Interviewer: A leucine in a proline-rich terminal loop marks this site on a gammaproteobacterial phage tail assembly chaperone.

The target is: MDNITLPTPTTEEIQLMAWTRIRTKRDALMAATDWTQIADSPLSAEKKAEFAQYRQALRDLPQSTANPDDIAWPLKPE

The starting nanobody is: EVQLVESGGGLVQPGRSLTLSCAASGFTVSDYTMGWYRQAPGKQRELVAAIRGSRRYLIDSVRGRFTISRDNAKNSIYLQMNSLRPEDTALYYCARFKGYGIFIANVDYWGQGTQVTVSS

Predicted structure:
């Protein structure tokens, strides 16, 4: 039987899914840059500080807007 | 005495191009995240594009039509706007961001704005 009708998600469920996706991406970007902050990182002090500011911007994302569609991802240091 | 001075706005027909310029003084543009916001009548300011180093961001509605760039020798950023549409009509602002966040709350300096009007 190929006529199964799935329930329409509520507005609340749609927003929860969007925030979950955003927090998952934020956490992945945090994890990908953990190496920049450890004591034996090969980065200069200046570059380590740039990554610290980037990581702070990532931590602040959930509080920067009430609407997940308005999230703008910080630009990663090179 | 940080200053941002936009130029290059004007009245153009749909499908035409404009280049906006933002000349900065009092700081080095390559040390900051820089961007363009726009505000249409009756709407909130919205981010259009941002640049830091070689990384760039553009909102979906302008991707493929607009390009952001930086000229370090002139201490300036640019917004190349191609294939302009009536919905691009707005006052365009240059912005400097503190830190790496690119939300409006992260803007610490604004330019005066340059008007872009796309009309038949």

How do they meet?

Designer: That leucine, Leu75, lies against the binder's CDR2 loop, while CDR3 reaches across to a neighbouring target helix. All structures and outcomes here are computed, not measured. Numbering runs sequentially along each chain, with no antibody scheme, and each binder mutant is compared with the baseline, the best design so far.

Interviewer: What does Ser54His+Ile102Tyr do?

Designer: Computed binding goes down sharply. In the baseline, CDR2's Ser54 hydrogen-bonds to target Glu78, and CDR3's Ile102 rests against target Ala72 and Trp73. The larger rings may not fit, but the mutant has no reliable placement, and neither change is isolated.

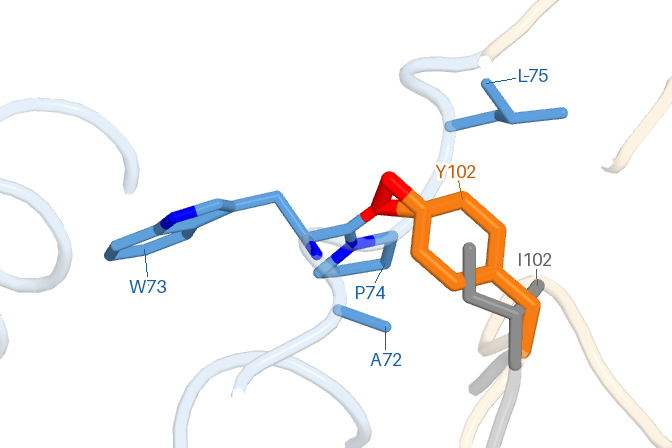
Ile102Tyr, with the old side chain gray, the new one orange, and target residues Ala72 to Leu75 blue. The close-ups each come from a single predicted structure, whose polar contacts are dashed; the discussion ignores those that don't recur across predictions.

Interviewer: And Tyr100Arg, in CDR3?

Designer: It is predicted to bind far more weakly. The tyrosine lies against target Glu50, Gln53, Tyr54 and Pro77. A flexible, charged arginine probably cannot replace that flat ring, even with a glutamate nearby.

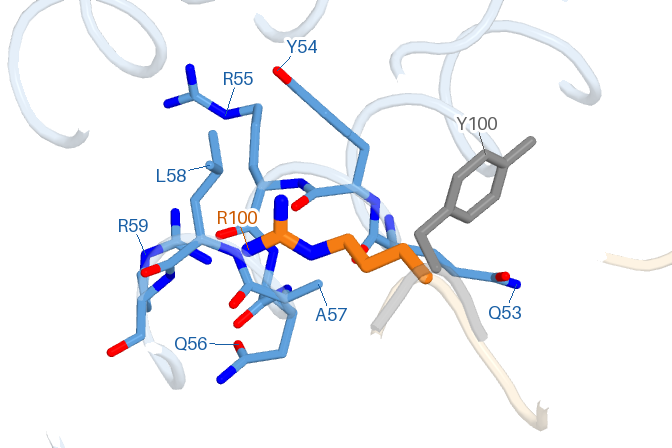
Tyr100Arg, overlaid on the baseline pose, beside target Gln53 to Arg59.

Interviewer: What about Gly101Val, next door?

Designer: This is predicted to impair binding severely. The glycine only grazes target Ala57. A side chain might crowd the helix or restrict a bend that CDR3 needs.

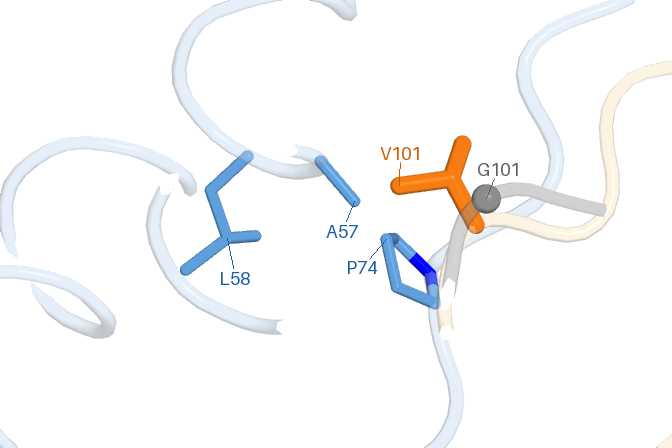
Gly101Val, superimposed on the baseline pose, with target Ala57, Leu58 and Pro74.

Interviewer: How does Ser54Lys+Gly101Phe fare?

Designer: Computed binding drops steeply. The binder loses a hydroxyl that bonds to target Glu78 and gains a bulky ring at the glycine. Either could contribute.

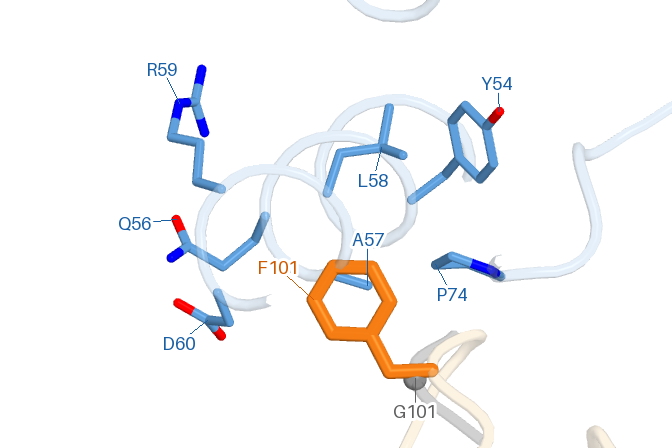
Gly101Phe, overlaid on the baseline pose, near target Tyr54, Ala57, Asp60 and Pro74.

Interviewer: What happens with Ala50Arg+Gly53Ala, in CDR2?

Designer: The mutant is predicted to bind much more weakly. The original residues only brush target Leu75 and Glu78, respectively, so lost contacts explain little. Their small size may help CDR2 keep its shape.

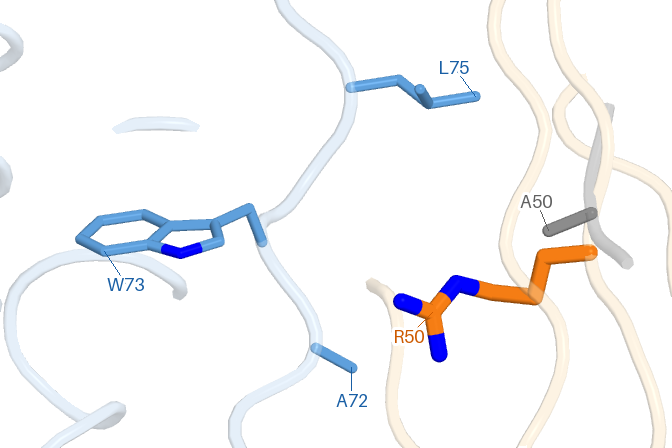
Ala50Arg with target Ala72, Trp73 and Leu75.

Interviewer: And Tyr100Val+Ile102Ala?

Designer: Computed binding goes down a long way. Both side chains shrink, probably leaving too little surface to cover target Tyr54 and Pro77 on one side and Ala72 and Trp73 on the other.

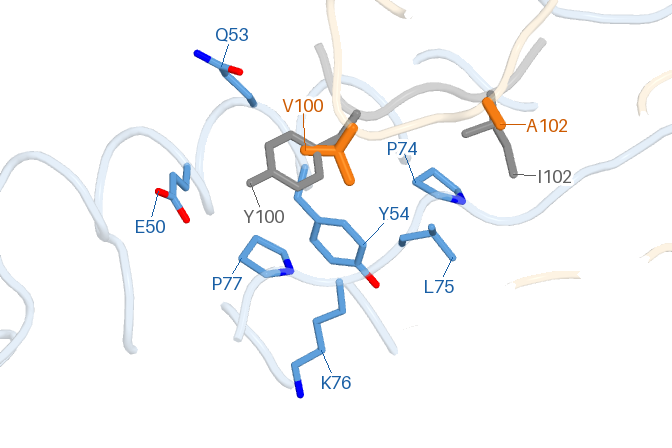
Tyr100Val+Ile102Ala, placed on the baseline pose, with target Glu50, Gln53, Tyr54 and Pro74 to Pro77.

Interviewer: What comes of Ser54Thr+Arg55His?

Designer: It is predicted to impair binding. CDR2's Arg55 lies along target Leu75 and Lys76 and hydrogen-bonds to the Lys76 backbone. Histidine may lack the reach, although threonine's extra methyl could also disturb the bonds to target Glu78.

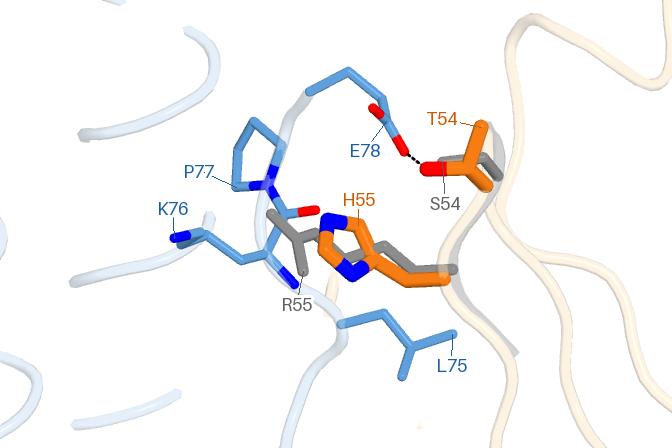
Ser54Thr+Arg55His beside target Leu75 to Glu78.

Interviewer: How about Thr33Val+Tyr100Phe?

Designer: Computed binding goes up, and this becomes the baseline. In CDR1, Val33 settles against target Leu75, which threonine only skims. Phe100 keeps the tyrosine's partners and adds a backbone-to-backbone hydrogen bond with Leu75. Elsewhere, binder Arg52 gains a salt bridge to target Glu50, and binder Phe103 trades target Thr65 and Ile71 for Ala57. Shedding two hydroxyls plausibly suits this largely nonpolar patch, but neither change earns the credit alone.

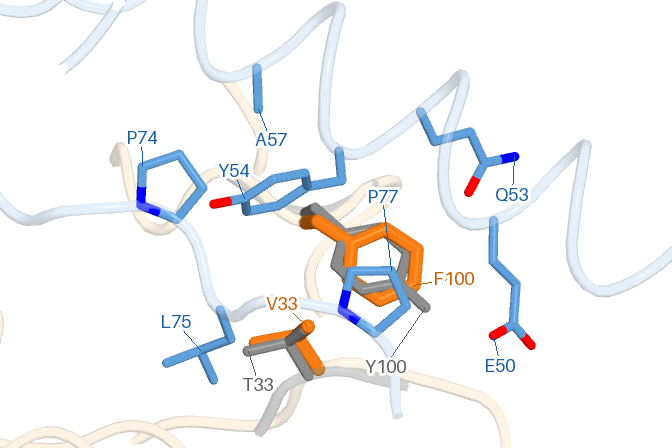
Thr33Val+Tyr100Phe with target Glu50, Gln53, Tyr54, Leu75 and Pro77.

Interviewer: From there, what does Arg55Gln do?

Designer: It is predicted to weaken binding greatly. The baseline arginine touches target Leu75 and bonds to the Lys76 backbone. Glutamine can donate hydrogen bonds too, but it is shorter and neutral, so reach or charge seems to matter.

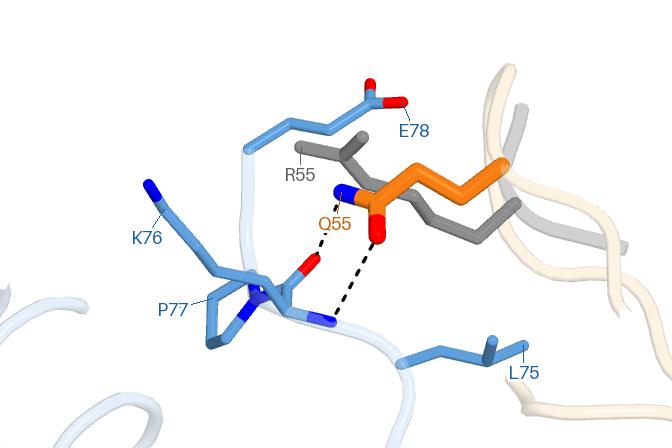
Arg55Gln alongside target Leu75 to Glu78.

Interviewer: And Phe100Tyr+Asn106Asp?

Designer: Computed binding falls sharply. A hydroxyl returns to the ring near target Tyr54, and CDR3 gains a negative charge at a position with no lasting target contact. The starting design accommodates that tyrosine, so the contacts leave the size of the loss unexplained.

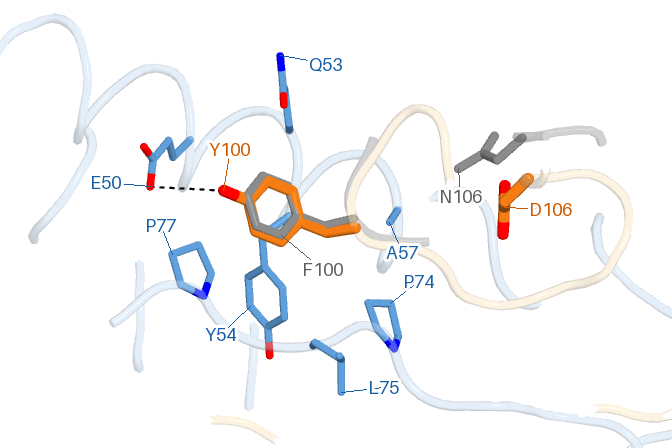
Phe100Tyr+Asn106Asp with target Glu50, Gln53, Tyr54, Leu75 and Pro77.

Interviewer: What about Tyr57Ser, in CDR2?

Designer: This mutant is predicted to bind more weakly. The ring's contact with target Ala72 disappears, serine hardly reaches target Leu75, and binder Val33 loses its hold on that leucine. The ring may support the packing around it.

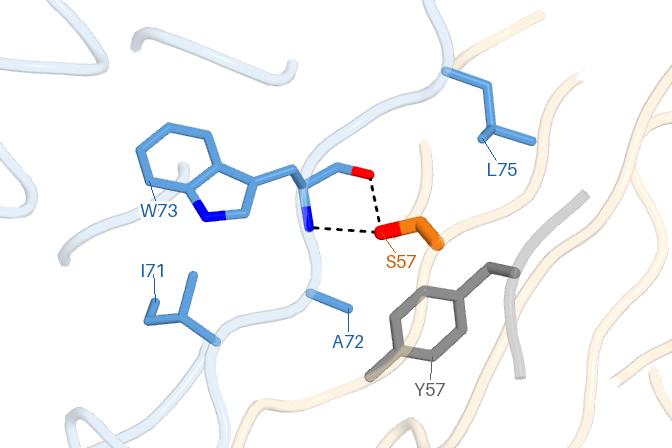
Tyr57Ser near target Ile71, Ala72, Trp73 and Leu75.

Interviewer: How does Arg52His+Phe100Met turn out?

Designer: It is predicted to impair binding heavily. Histidine is unlikely to keep the salt bridge to target Glu50, and methionine offers no flat face to target Tyr54 and Pro77. The two effects cannot be separated.

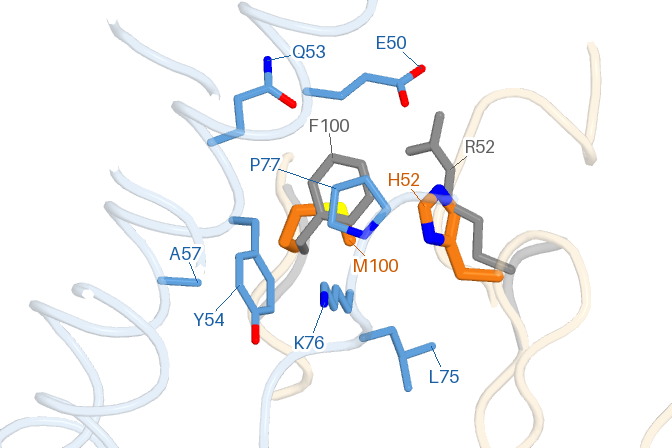
Arg52His+Phe100Met, overlaid on the baseline pose, with target Glu50, Tyr54, Leu75 and Pro77.

Interviewer: And Ile51Phe?

Designer: Computed binding goes down steeply. This CDR2 isoleucine scarcely meets target Leu75, so direct contact does not account for it. A larger ring might distort the nanobody's own packing.

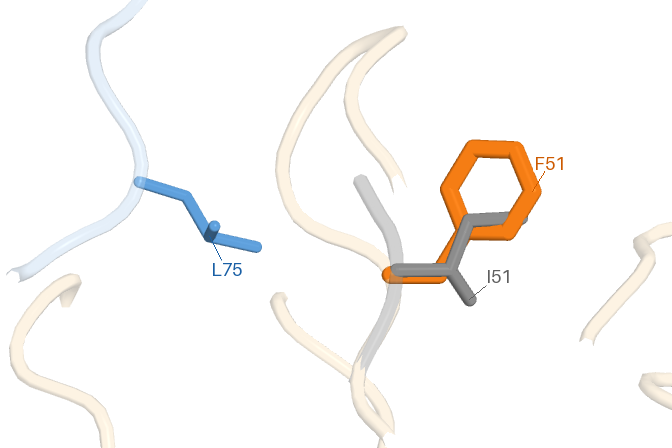
Ile51Phe, superimposed on the baseline pose, with target Leu75.

Interviewer: What follows from Gly53Ile+Ile102Thr?

Designer: The mutant is predicted to bind far more weakly. It adds bulk near target Glu78 and puts a smaller, polar residue where isoleucine covers target Ala72 and Leu75. Loop strain and lost hydrophobic contact are both plausible.

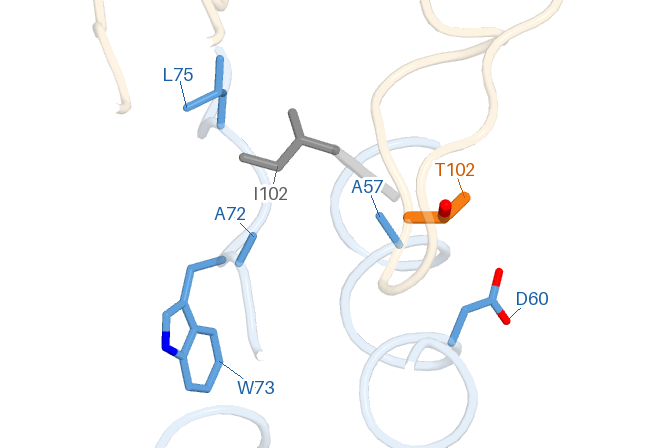
Ile102Thr, placed on the baseline pose, near target Ala72, Trp73 and Leu75.

Interviewer: What does Ser54Lys do alone?

Designer: Computed binding goes down. The backbone hydrogen bond to target Glu78 survives, but the side-chain bond is lost. An opposite charge apparently does not make up for a short, well-placed hydroxyl.

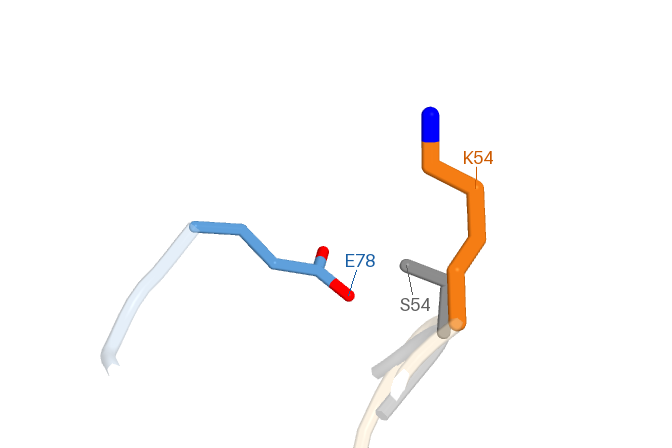
Ser54Lys beside target Glu78.

Interviewer: And Tyr57His?

Designer: It is predicted to improve binding and joins the baseline. Histidine rests on target Ala72 as tyrosine does, so the contacts do not explain the gain. Taken with the serine result, it suggests that a ring is useful here.

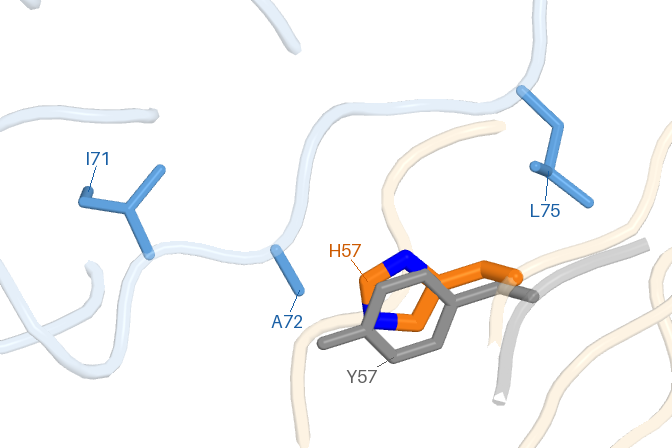
Tyr57His with target Ile71, Ala72 and Leu75.

Interviewer: What about Gly99Arg+Phe103Asp, in CDR3?

Designer: Computed binding drops greatly. Phe103 covers target Ala57, Leu61 and Ser64, a mostly nonpolar surface that probably suits a carboxylate poorly. Arginine may also crowd the spot where glycine skims target Gln53.

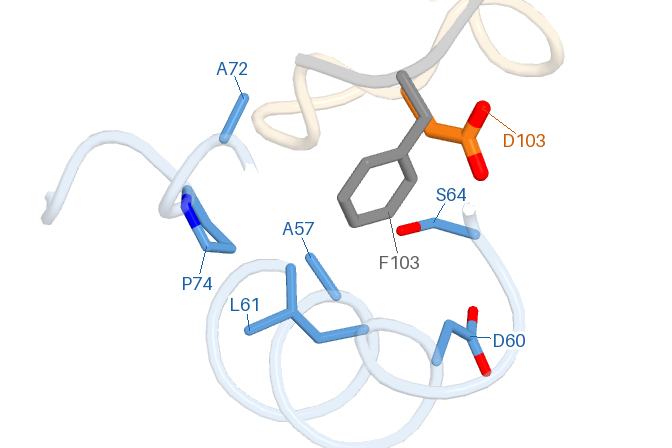
Phe103Asp, overlaid on the baseline pose, with target Ala57, Asp60, Leu61 and Ser64.

Interviewer: And Phe103Leu?

Designer: This mutant is predicted to bind more tightly and becomes the baseline. Leucine keeps target Leu61 and exchanges Ala57 and Ser64 for Ile71 and Ala72. Its branched shape may fit better among these aliphatic side chains.

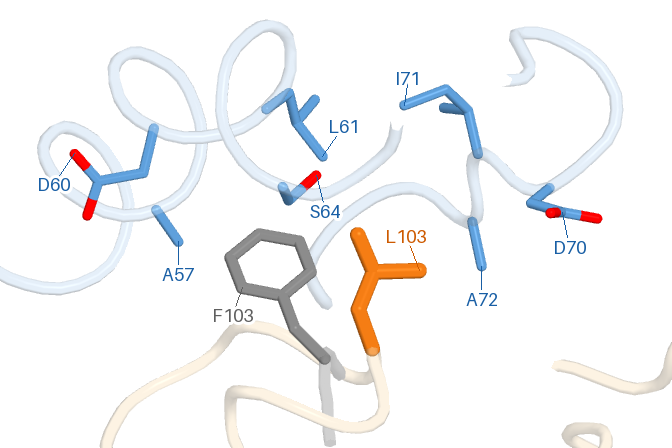
Phe103Leu among target Ala57, Leu61, Ser64, Ile71 and Ala72.

Interviewer: Which design comes out best overall?

Designer: The one carrying Thr33Val+Tyr57His+Tyr100Phe+Phe103Leu. It is predicted to bind far more tightly than the starting nanobody, with a confidently modelled interface.

Its sequence is: EVQLVESGGGLVQPGRSLTLSCAASGFTVSDYVMGWYRQAPGKQRELVAAIRGSRRHLIDSVRGRFTISRDNAKNSIYLQMNSLRPEDTALYYCARFKGFGILIANVDYWGQGTQVTVSS

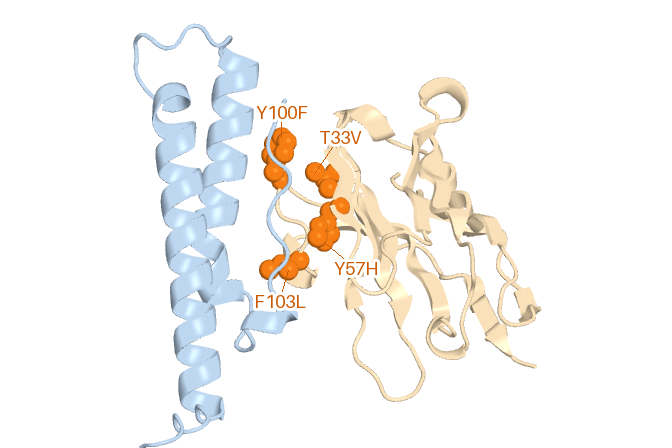
The final complex, with the target pale blue, the binder pale orange, and side chains that differ from the start as orange spheres.

Interviewer: So what does this target want from a binder?

Designer: The predictions favor a hydrophobic centre. Binder Val33 and Ile102 meet target Leu75, Phe100 lays its ring against target Tyr54 and Pro77, and Leu103 fits against target Leu61, Ile71 and Ala72. Around that, they favor specific polar partners from CDR2: Arg52 for target Glu50, Ser54 for target Glu78, and Arg55 for the backbone of target Lys76. Histidine is the preferred residue of those tried at binder position 57, though it is not among the final design's main contacts.

They disfavor bulk at binder Gly101 or Ile51, arginine at position 100, lysine at 54 and a shorter side chain at 55. Less certainly, since the evidence comes from paired changes, they favor keeping binder Ala50, Gly53 and Gly99 small and positions 102 and 103 nonpolar.